Q: The target is chorismate mutase, with this sequence: MVVTCNSLEDVRQNIDRLDRQMVTLLAERGAYVAQAARFKKDTDAVKAPARVEQVIAKVRALAEDAGASPAVTEQVYRAMIAAFIEQELSEHARQAKTPTD

The starting minibinder is: SGAARRQAYEETLRLYRRSLKDMPEELRDMKQDVLDTRANYERLKGQGSPEAEAARRAFTRAVRYHADFQGRSARLLQSLREKLAELAQ

The predicted pose of the binder on its target:
């Protein structure tokens, strides 16, 4: 699965390929998170600390199965989830500052 | 300020109450997943098939999810209680 690289340039090219894939997955994940927001009544449902811990436990176990670092995976997912929550909360604040009609 | 502290206290209390409501359901669902994956693994073990190996991995993963989430749940609830106590001063 991981190819043997013969230079730092080879390594960077493979990482660039993976980065394109990961950004595509982030876009898809974000789209579903945005859809979930329509089913949430309030900001407590958006923050959902217990759900965050459930997701982290899940991805750590998935990381073990995939041969990835659970610690690295947790750090990445906590940052990603926090960013999505902050973006959604910020959008709600902007709507409050620019009332319609 | 007093108003900002009161607002933070009330938000923390709402998150604490939501966590108390949500966590038992989430733990119950995870325990059910452990039971379901165990039953499937018991049904398939001994076959030496790819399905049997997948069932074993799913069961092992479900056990890990449940145990890890139990620990994280306790830590989350404790941190919220500590924050409430701090904001109440």
């Amino acid at each position: 699965m991981v190819v043997t690289c013969n230079s730092l340039e080879d390594v960077r090219q493979n990482i660039d390929r993976l980065d394109r894939q990961m950004v595509t997955l982030l876009a898809e994940r974000g789209a579903y998170v945005a859809q979930a927001a329509r089913f949430k009544k309030d900001t407590d449902a958006v923050k959902a600390p217990a759900r965050v811990e459930q997701v982290i436990a899940k991805v750590r176990a998935l990381a073990e199965d995939a041969g990835a670092s659970p610690a690295v995976t947790e750090q990445v997912y906590r940052a990603m989830i926090a960013a999505f929550i902050e973006q959604e909360l910020s959008e709600h604040a902007r709507q409050a500052k620019t009332p319609t009609d | 300020s007093g108003a900002a502290r009161r607002q933070a206290y009330e938000e923390t209390l709402r998150l604490y109450r939501r966590s108390l409501k949500d966590m038992p359901e989430e733990l119950r669902d995870m325990k059910q997943d452990v039971l379901d994956t165990r039953a499937n693994y018991e049904r398939l073990k001994g076959q030496g098939s790819p399905e049997a190996e997948a069932a074993r991995r799913a069961f092992t993963r479900a056990v890990r999810y449940h145990a890890d989430f139990q620990g994280r749940s306790a830590r989350l609830l404790q941190s919220l209680r500590e924050k409430l106590a701090e904001l109440a001063q």

A: Every structure and every effect on binding described here comes from computation, not from experiment.

Q: Is this binder improved by leucine in place of Arg72?

A: It appears not; predicted binding worsens. Arg72, on the binder's second helix, forms salt bridges with the target's Glu53 and Glu74, despite lying near its positive Arg60 and Arg78. Leucine cannot make those bridges, which may be the cause, but this candidate has no reliable bound model. The starting design remains the incumbent.

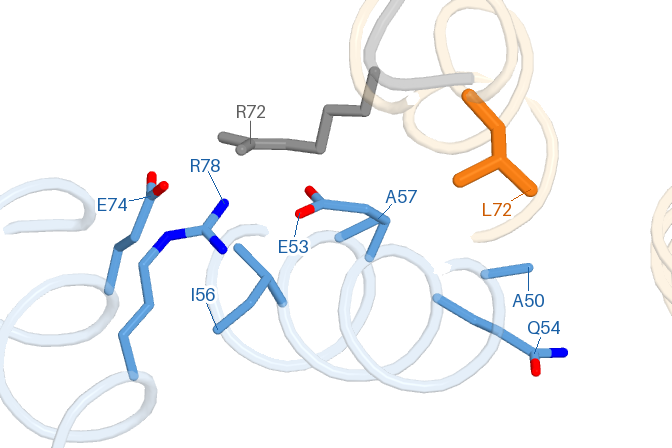
Leucine (orange) in place of Arg72 (gray), with target residues in blue, including Glu53, Glu74 and Arg78. Dashes in these pictures mark polar contacts in a single prediction; the text follows the consensus of the predictions, so the two can differ.

Q: In what direction, if any, would lysine in place of Arg14, together with valine in place of Met23, move binding?

A: Upward, in the prediction. On the first helix, Arg14 has a salt bridge to the target's Asp44, and Met23 rests against the target's Ala50; their replacements only graze those partners. Binder Asp68 gains a salt bridge to target Arg60, while binder Glu11 loses one to target Lys47. These contacts do not clearly explain the gain, and neither edit can be credited alone. Both carry forward in the new incumbent.

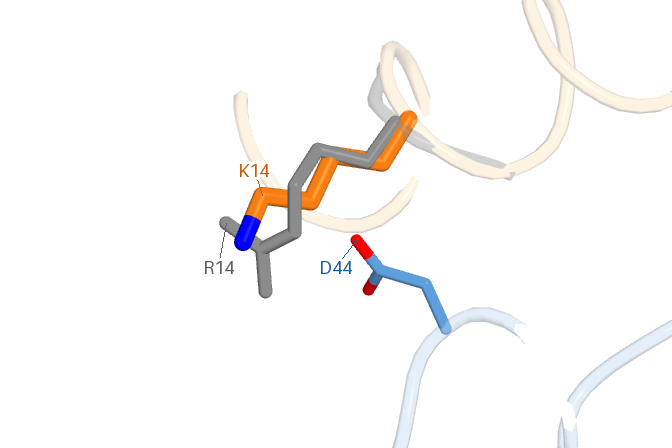
Lysine in place of Arg14, with the target's Asp44.

Q: What would you expect methionine in place of Ser19 to do to the strength of binding?

A: Probably weaken it greatly. Ser19, on the first helix, just brushes the target's Pro49 and Ala50. A long methionine may not fit there, although the modelled complex is too uncertain to show a clash. Serine stays.

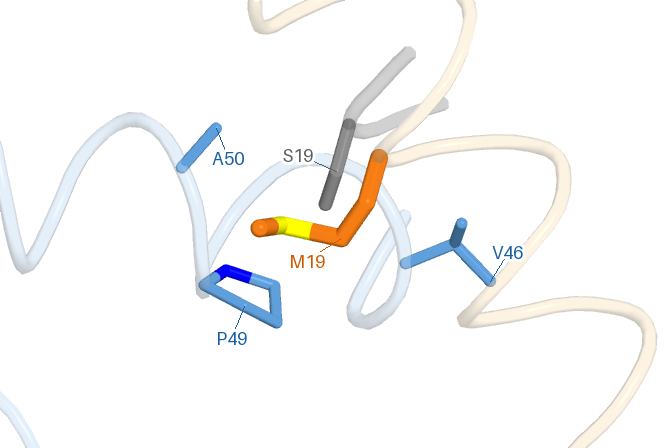
Methionine in place of Ser19, with the target's Val46, Pro49 and Ala50.

Q: Does isoleucine in place of Lys14 improve the incumbent?

A: It appears not; predicted binding hardly changes. Isoleucine sits against the target's Asp44, which lysine scarcely reaches, while binder Glu26 loses contact with target Ala50. A hydrocarbon beside a charged carboxylate presumably offers little, and the edit is not kept.

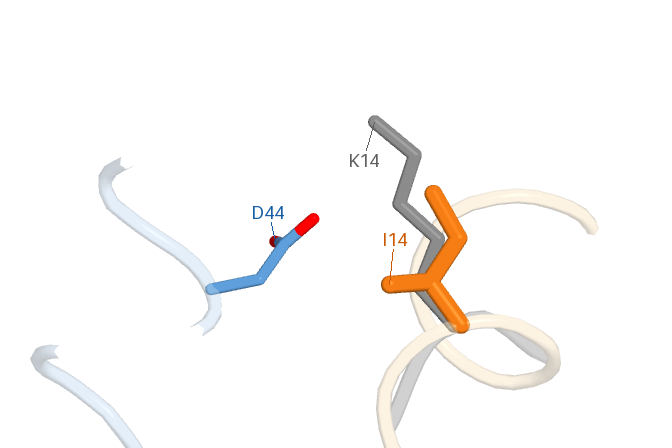
Isoleucine in place of Lys14, with the target's Asp44.

Q: Which way, if any, would histidine in place of Lys14 move binding?

A: Neither way; the prediction stays about level. Histidine also makes fuller contact with the target's Asp44, and binder Glu26 trades its contact with target Ala50 for a hydrogen bond to target Gln54. Closer packing at position 14 seems to bring little, so lysine remains.

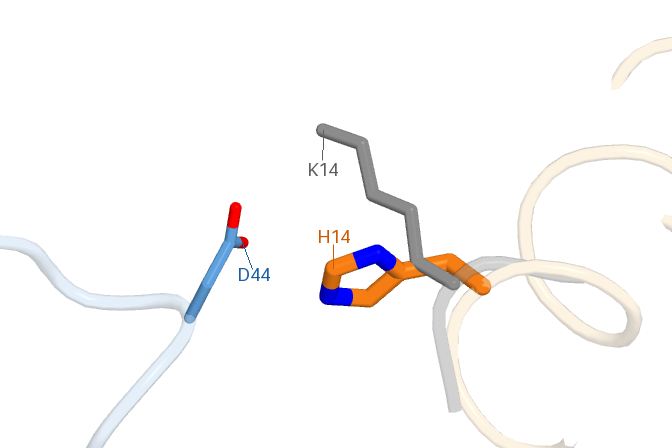
Histidine in place of Lys14, with the target's Asp44.

Q: What do you expect from glutamate in place of Leu15?

A: Probably no real change in binding. Leu15, on the first helix, lies against the target's Lys47 and Pro49, and glutamate keeps only the proline contact. Binder Glu26 again exchanges target Ala50 for a hydrogen bond to target Gln54. Glutamate's methylene groups may supply enough of leucine's packing. The incumbent is unchanged.

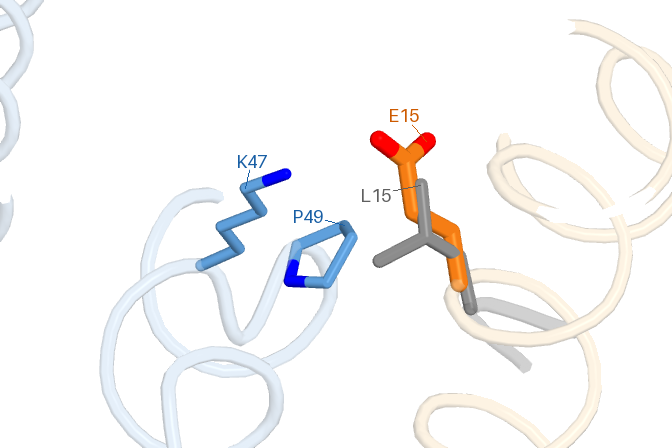
Glutamate in place of Leu15, with the target's Lys47 and Pro49.

Q: Is the binder improved by tyrosine in place of Val23?

A: It appears not; computed binding weakens. Tyrosine meets the target's Ala50 more fully than valine does, binder Glu26 gains hydrogen bonding to target Gln54, and binder Met30 reaches target Lys58. However, the binder loses Leu15's packing with target Lys47, Arg57's salt bridge to target Asp65 and Tyr65's hydrogen bond to target Gln54. The bulky ring may shift the whole binder, so that a local gain costs contacts elsewhere. Valine stays.

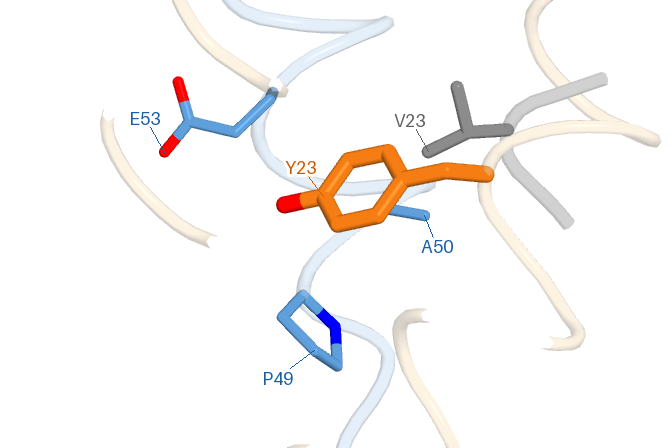
Tyrosine in place of Val23, with the target's Pro49, Ala50 and Glu53.

Q: In what direction, if any, would glutamate in place of Phe69 move binding?

A: Steeply downward, by prediction. Phe69, on the second helix, lays its ring against the target's Glu53 and Gln54. The candidate cannot be placed on the target with confidence, but a likely reason for the drop is that glutamate removes a broad packing surface and brings negative charge beside Glu53. Phenylalanine is retained.

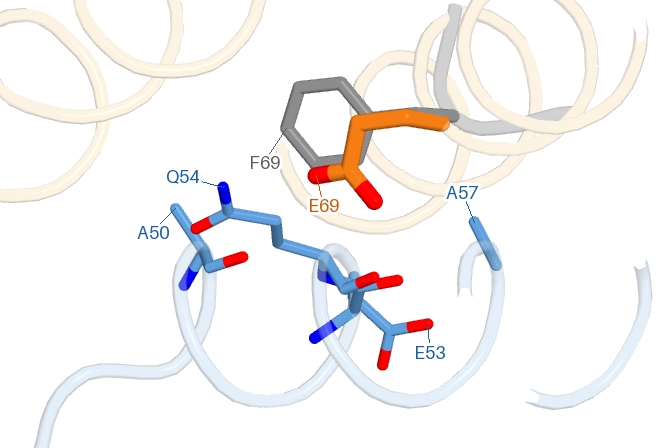
Glutamate in place of Phe69, laid onto the earlier design's pose, with the target's Glu53, Gln54 and Ala57.

Q: What would you expect valine in place of Arg72 to do?

A: Probably weaken binding. In the incumbent, Arg72 bridges to the target's Glu53 and Glu74 and leans on its Ile56. Short, uncharged valine presumably cannot replace those interactions, though its own contacts are uncertain. The edit is dropped.

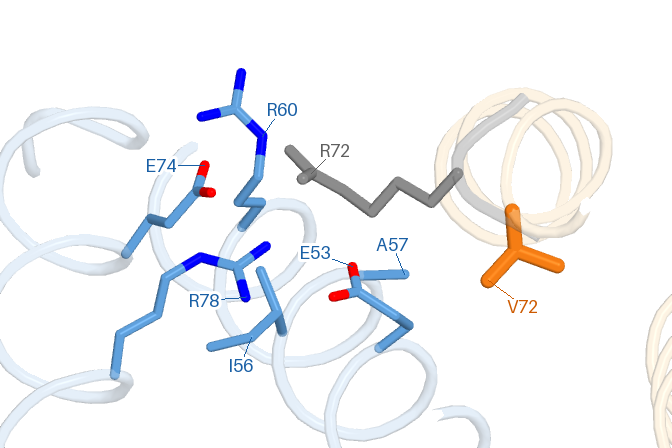
Valine in place of Arg72, with the target's Glu53, Ile56 and Glu74.

Q: Is the incumbent improved by glutamine in place of Lys14 along with lysine in place of Arg72?

A: It appears not; predicted binding is far worse, with no dependable bound arrangement. Lys14 only skims the target's Asp44 and tolerates other replacements, so suspicion falls on position 72, although neither edit is isolated. Lysine keeps the charge but lacks arginine's broad guanidinium group, which may be needed to engage both Glu53 and Glu74 on the target. Neither edit is kept.

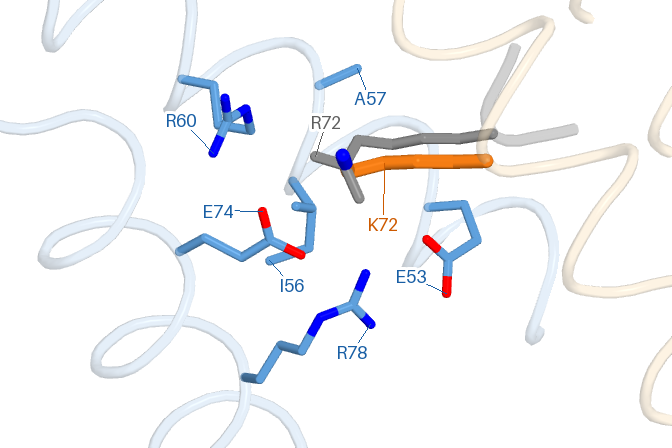
Lysine in place of Arg72, with the target's Glu53, Ile56 and Glu74.

Q: Which way, if any, would glutamate in place of Arg61 shift binding?

A: Downward, as modelled. Arg61, on the second helix, packs against the target's Ala61 and Leu62 and pairs with its Asp65. Glutamate makes only glancing contact with them, and Asp65 probably repels it. Binder Arg64 picks up a salt bridge to that aspartate, but binder Arg57 loses its own, and binder Asp68 loses its bridge to target Arg60. The incumbent stands.

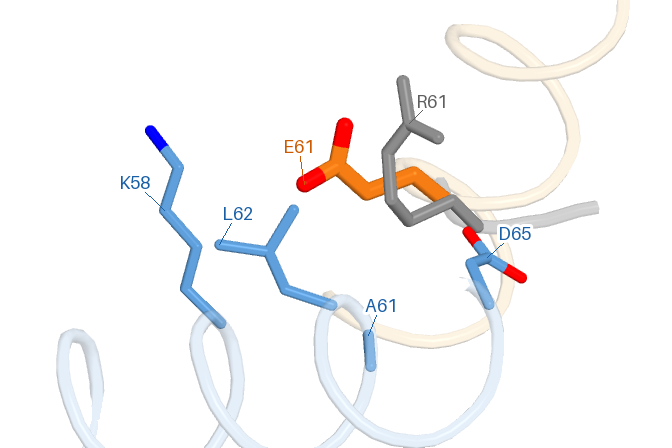
Glutamate in place of Arg61, with the target's Ala61, Leu62 and Asp65.

Q: What effect, if any, would you expect from aspartate in place of Ser19?

A: Probably next to none. Aspartate settles against the target's Ala50, which serine only brushes, while binder Glu26 loses that contact. Binder Arg61 gains packing with target Asp65 and loses it with target Ala61. Position 19 seems to accept a short polar side chain more readily than long methionine, but with no gain, serine stays.

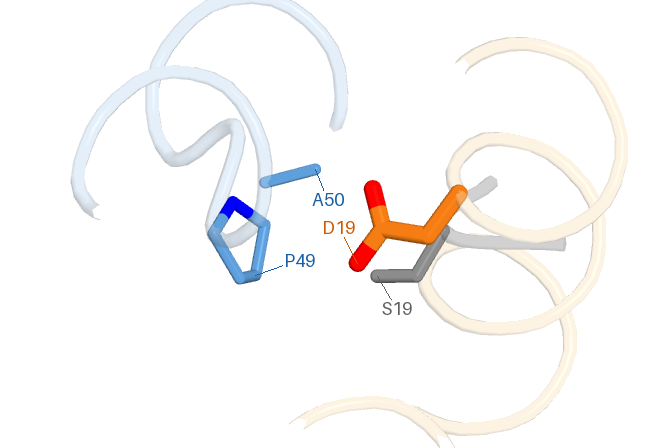
Aspartate in place of Ser19, with the target's Pro49 and Ala50.

Q: Is the binder improved by glutamate in place of Arg61 combined with tyrosine in place of Asp68?

A: It appears not; predicted binding falls sharply, and how this candidate would sit is unclear. Besides giving up Arg61's bridge to target Asp65, it removes Asp68, which touches the target's Ala57 and pairs with its Arg60. The drop exceeds that for the position 61 edit alone, suggesting that tyrosine adds harm in this combination, perhaps through lost charge or added bulk. Both edits are discarded.

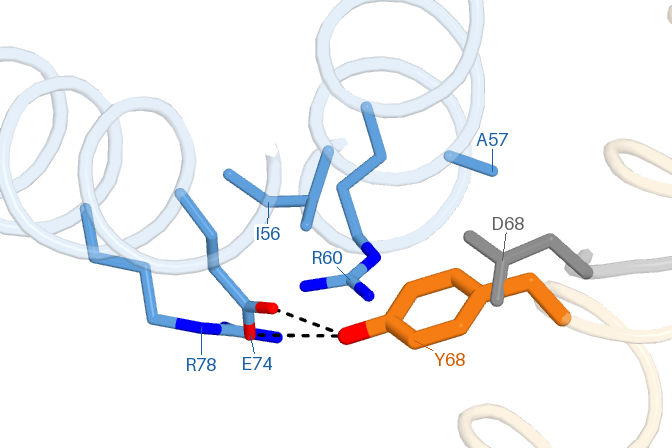
Tyrosine in place of Asp68, with the target's Ile56, Ala57 and Arg60.

Q: In what direction, if any, would glutamate in place of Arg64 move binding?

A: Far downward, according to the prediction. Arg64, on the binder's second helix, lies against the target's Glu64 and forms a salt bridge with it. Reversing the charge plausibly turns attraction into repulsion, though there is no trustworthy model of the new contacts. Arginine remains.

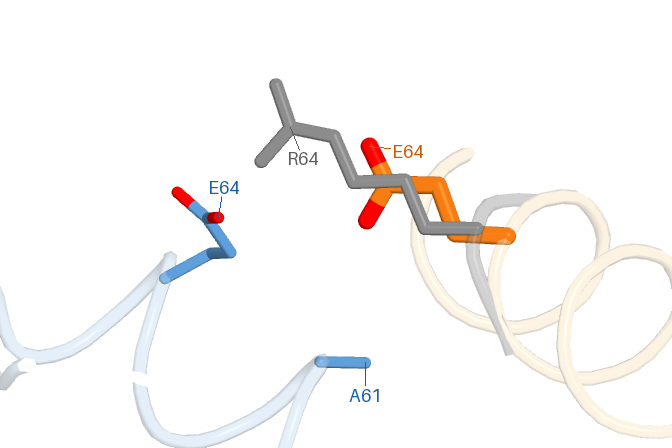
Glutamate in place of the binder's Arg64, with the target's Ala61 and Glu64.

Q: What would you expect tyrosine in place of Arg72 to do to binding?

A: Probably weaken it severely. Tyrosine is large but neutral, so it cannot reproduce arginine's salt bridges to the target's Glu53 and Glu74, and no convincing complex emerges. Taken with leucine and valine, this suggests that neither bulk nor hydrophobic surface substitutes for arginine here. The incumbent holds.

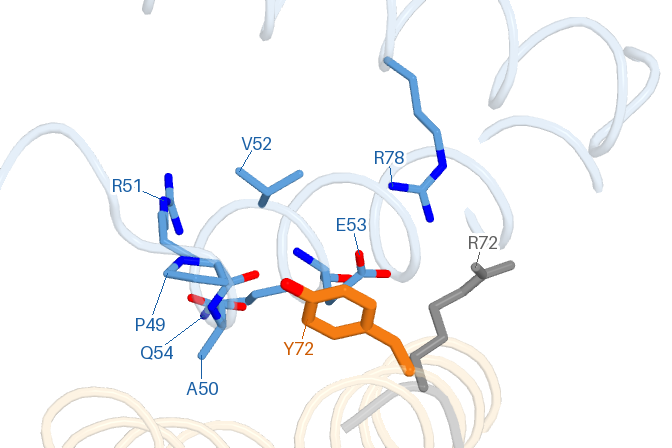
Tyrosine in place of Arg72, laid onto the earlier design's pose, with target residues including Glu53, Gln54 and Arg78.

Q: Does isoleucine in place of Glu26 improve the binder?

A: It appears so, and the predicted gain is large. Glu26, on the first helix, contacts the target's Ala50 and Gln54; isoleucine keeps both and adds its Arg51. The binder's Asp22 and Glu25 form salt bridges to that arginine, and binder Glu11 regains its bridge to target Lys47, though binder Met30 leaves target Gln54. A branched hydrophobic side chain may suit the alanine and the aliphatic stems around it, seating the helix so that nearby charges can pair. This candidate becomes the incumbent.

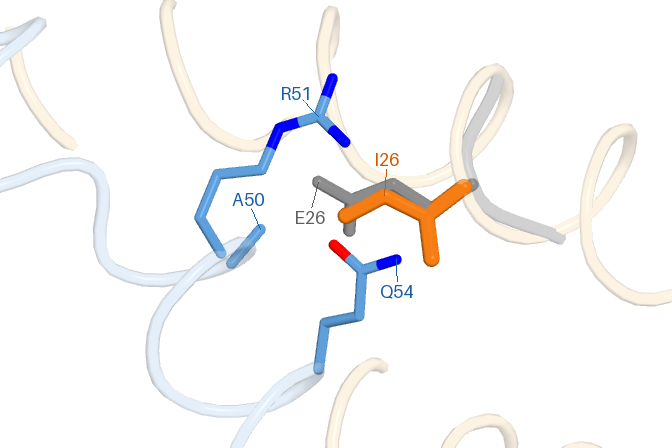
Isoleucine in place of Glu26, with the target's Ala50, Arg51 and Gln54.

Q: Which way, if any, would alanine in place of Tyr65 move binding?

A: Upward, as computed. Tyr65, on the second helix, hydrogen bonds to the target's Gln54 and lies across its Gln54, Ala57 and Lys58. Alanine keeps only the Lys58 contact. Binder Arg57 gains packing with target Asp65, while binder Asp22 loses its bridge to target Arg51. The contacts alone do not explain the improvement; alanine may stabilize the helix or relieve crowding. The edit is kept.

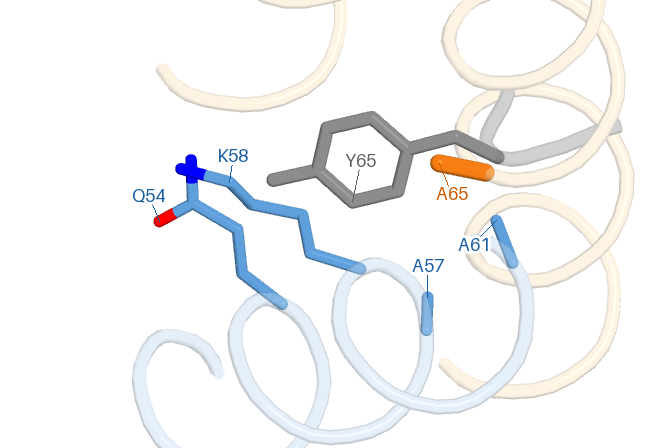
Alanine in place of Tyr65, with the target's Gln54, Ala57 and Lys58.

Q: Which design comes out best overall?

A: The one carrying Lys14, Val23, Ile26 and Ala65, which has a confidently modelled interface and is predicted to bind far better than the start. Its sequence is: SGAARRQAYEETLKLYRRSLKDVPEILRDMKQDVLDTRANYERLKGQGSPEAEAARRAFTRAVRAHADFQGRSARLLQSLREKLAELAQ

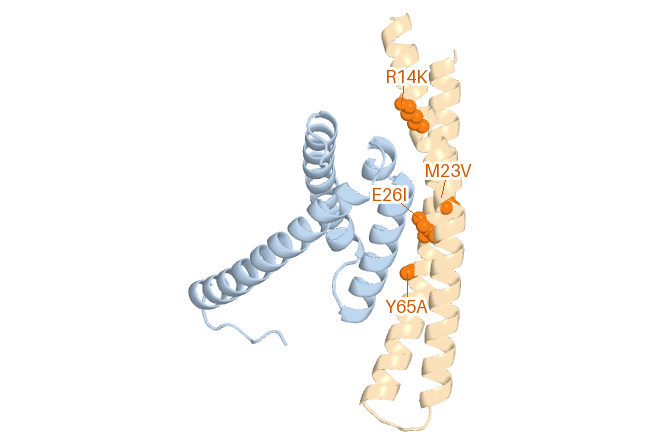
The whole final complex, with the target pale blue, the binder pale orange and side chains that differ from the start as orange spheres.

Q: What does this target want from a binder?

A: The predictions favor a second helix with matched charges: Arg61 for the target's Asp65, Arg64 for its Glu64, Arg72 for its Glu53 and Glu74, and probably Asp68 for its Arg60. They also favor keeping the ring of binder Phe69 against the target's Glu53 and Gln54, with a small alanine at binder position 65.

On the first helix, they favor hydrophobic Ile26 against the target's Ala50, Arg51 and Gln54, and a short side chain at position 19. Valine at 23 is supported together with lysine at 14, while positions 14 and 15 tolerate the single replacements tried.

They disfavor glutamate at binder positions 61, 64 and 69, replacing Arg72, and bulky residues such as methionine at 19 or tyrosine at 23, even where the larger side chain adds a contact.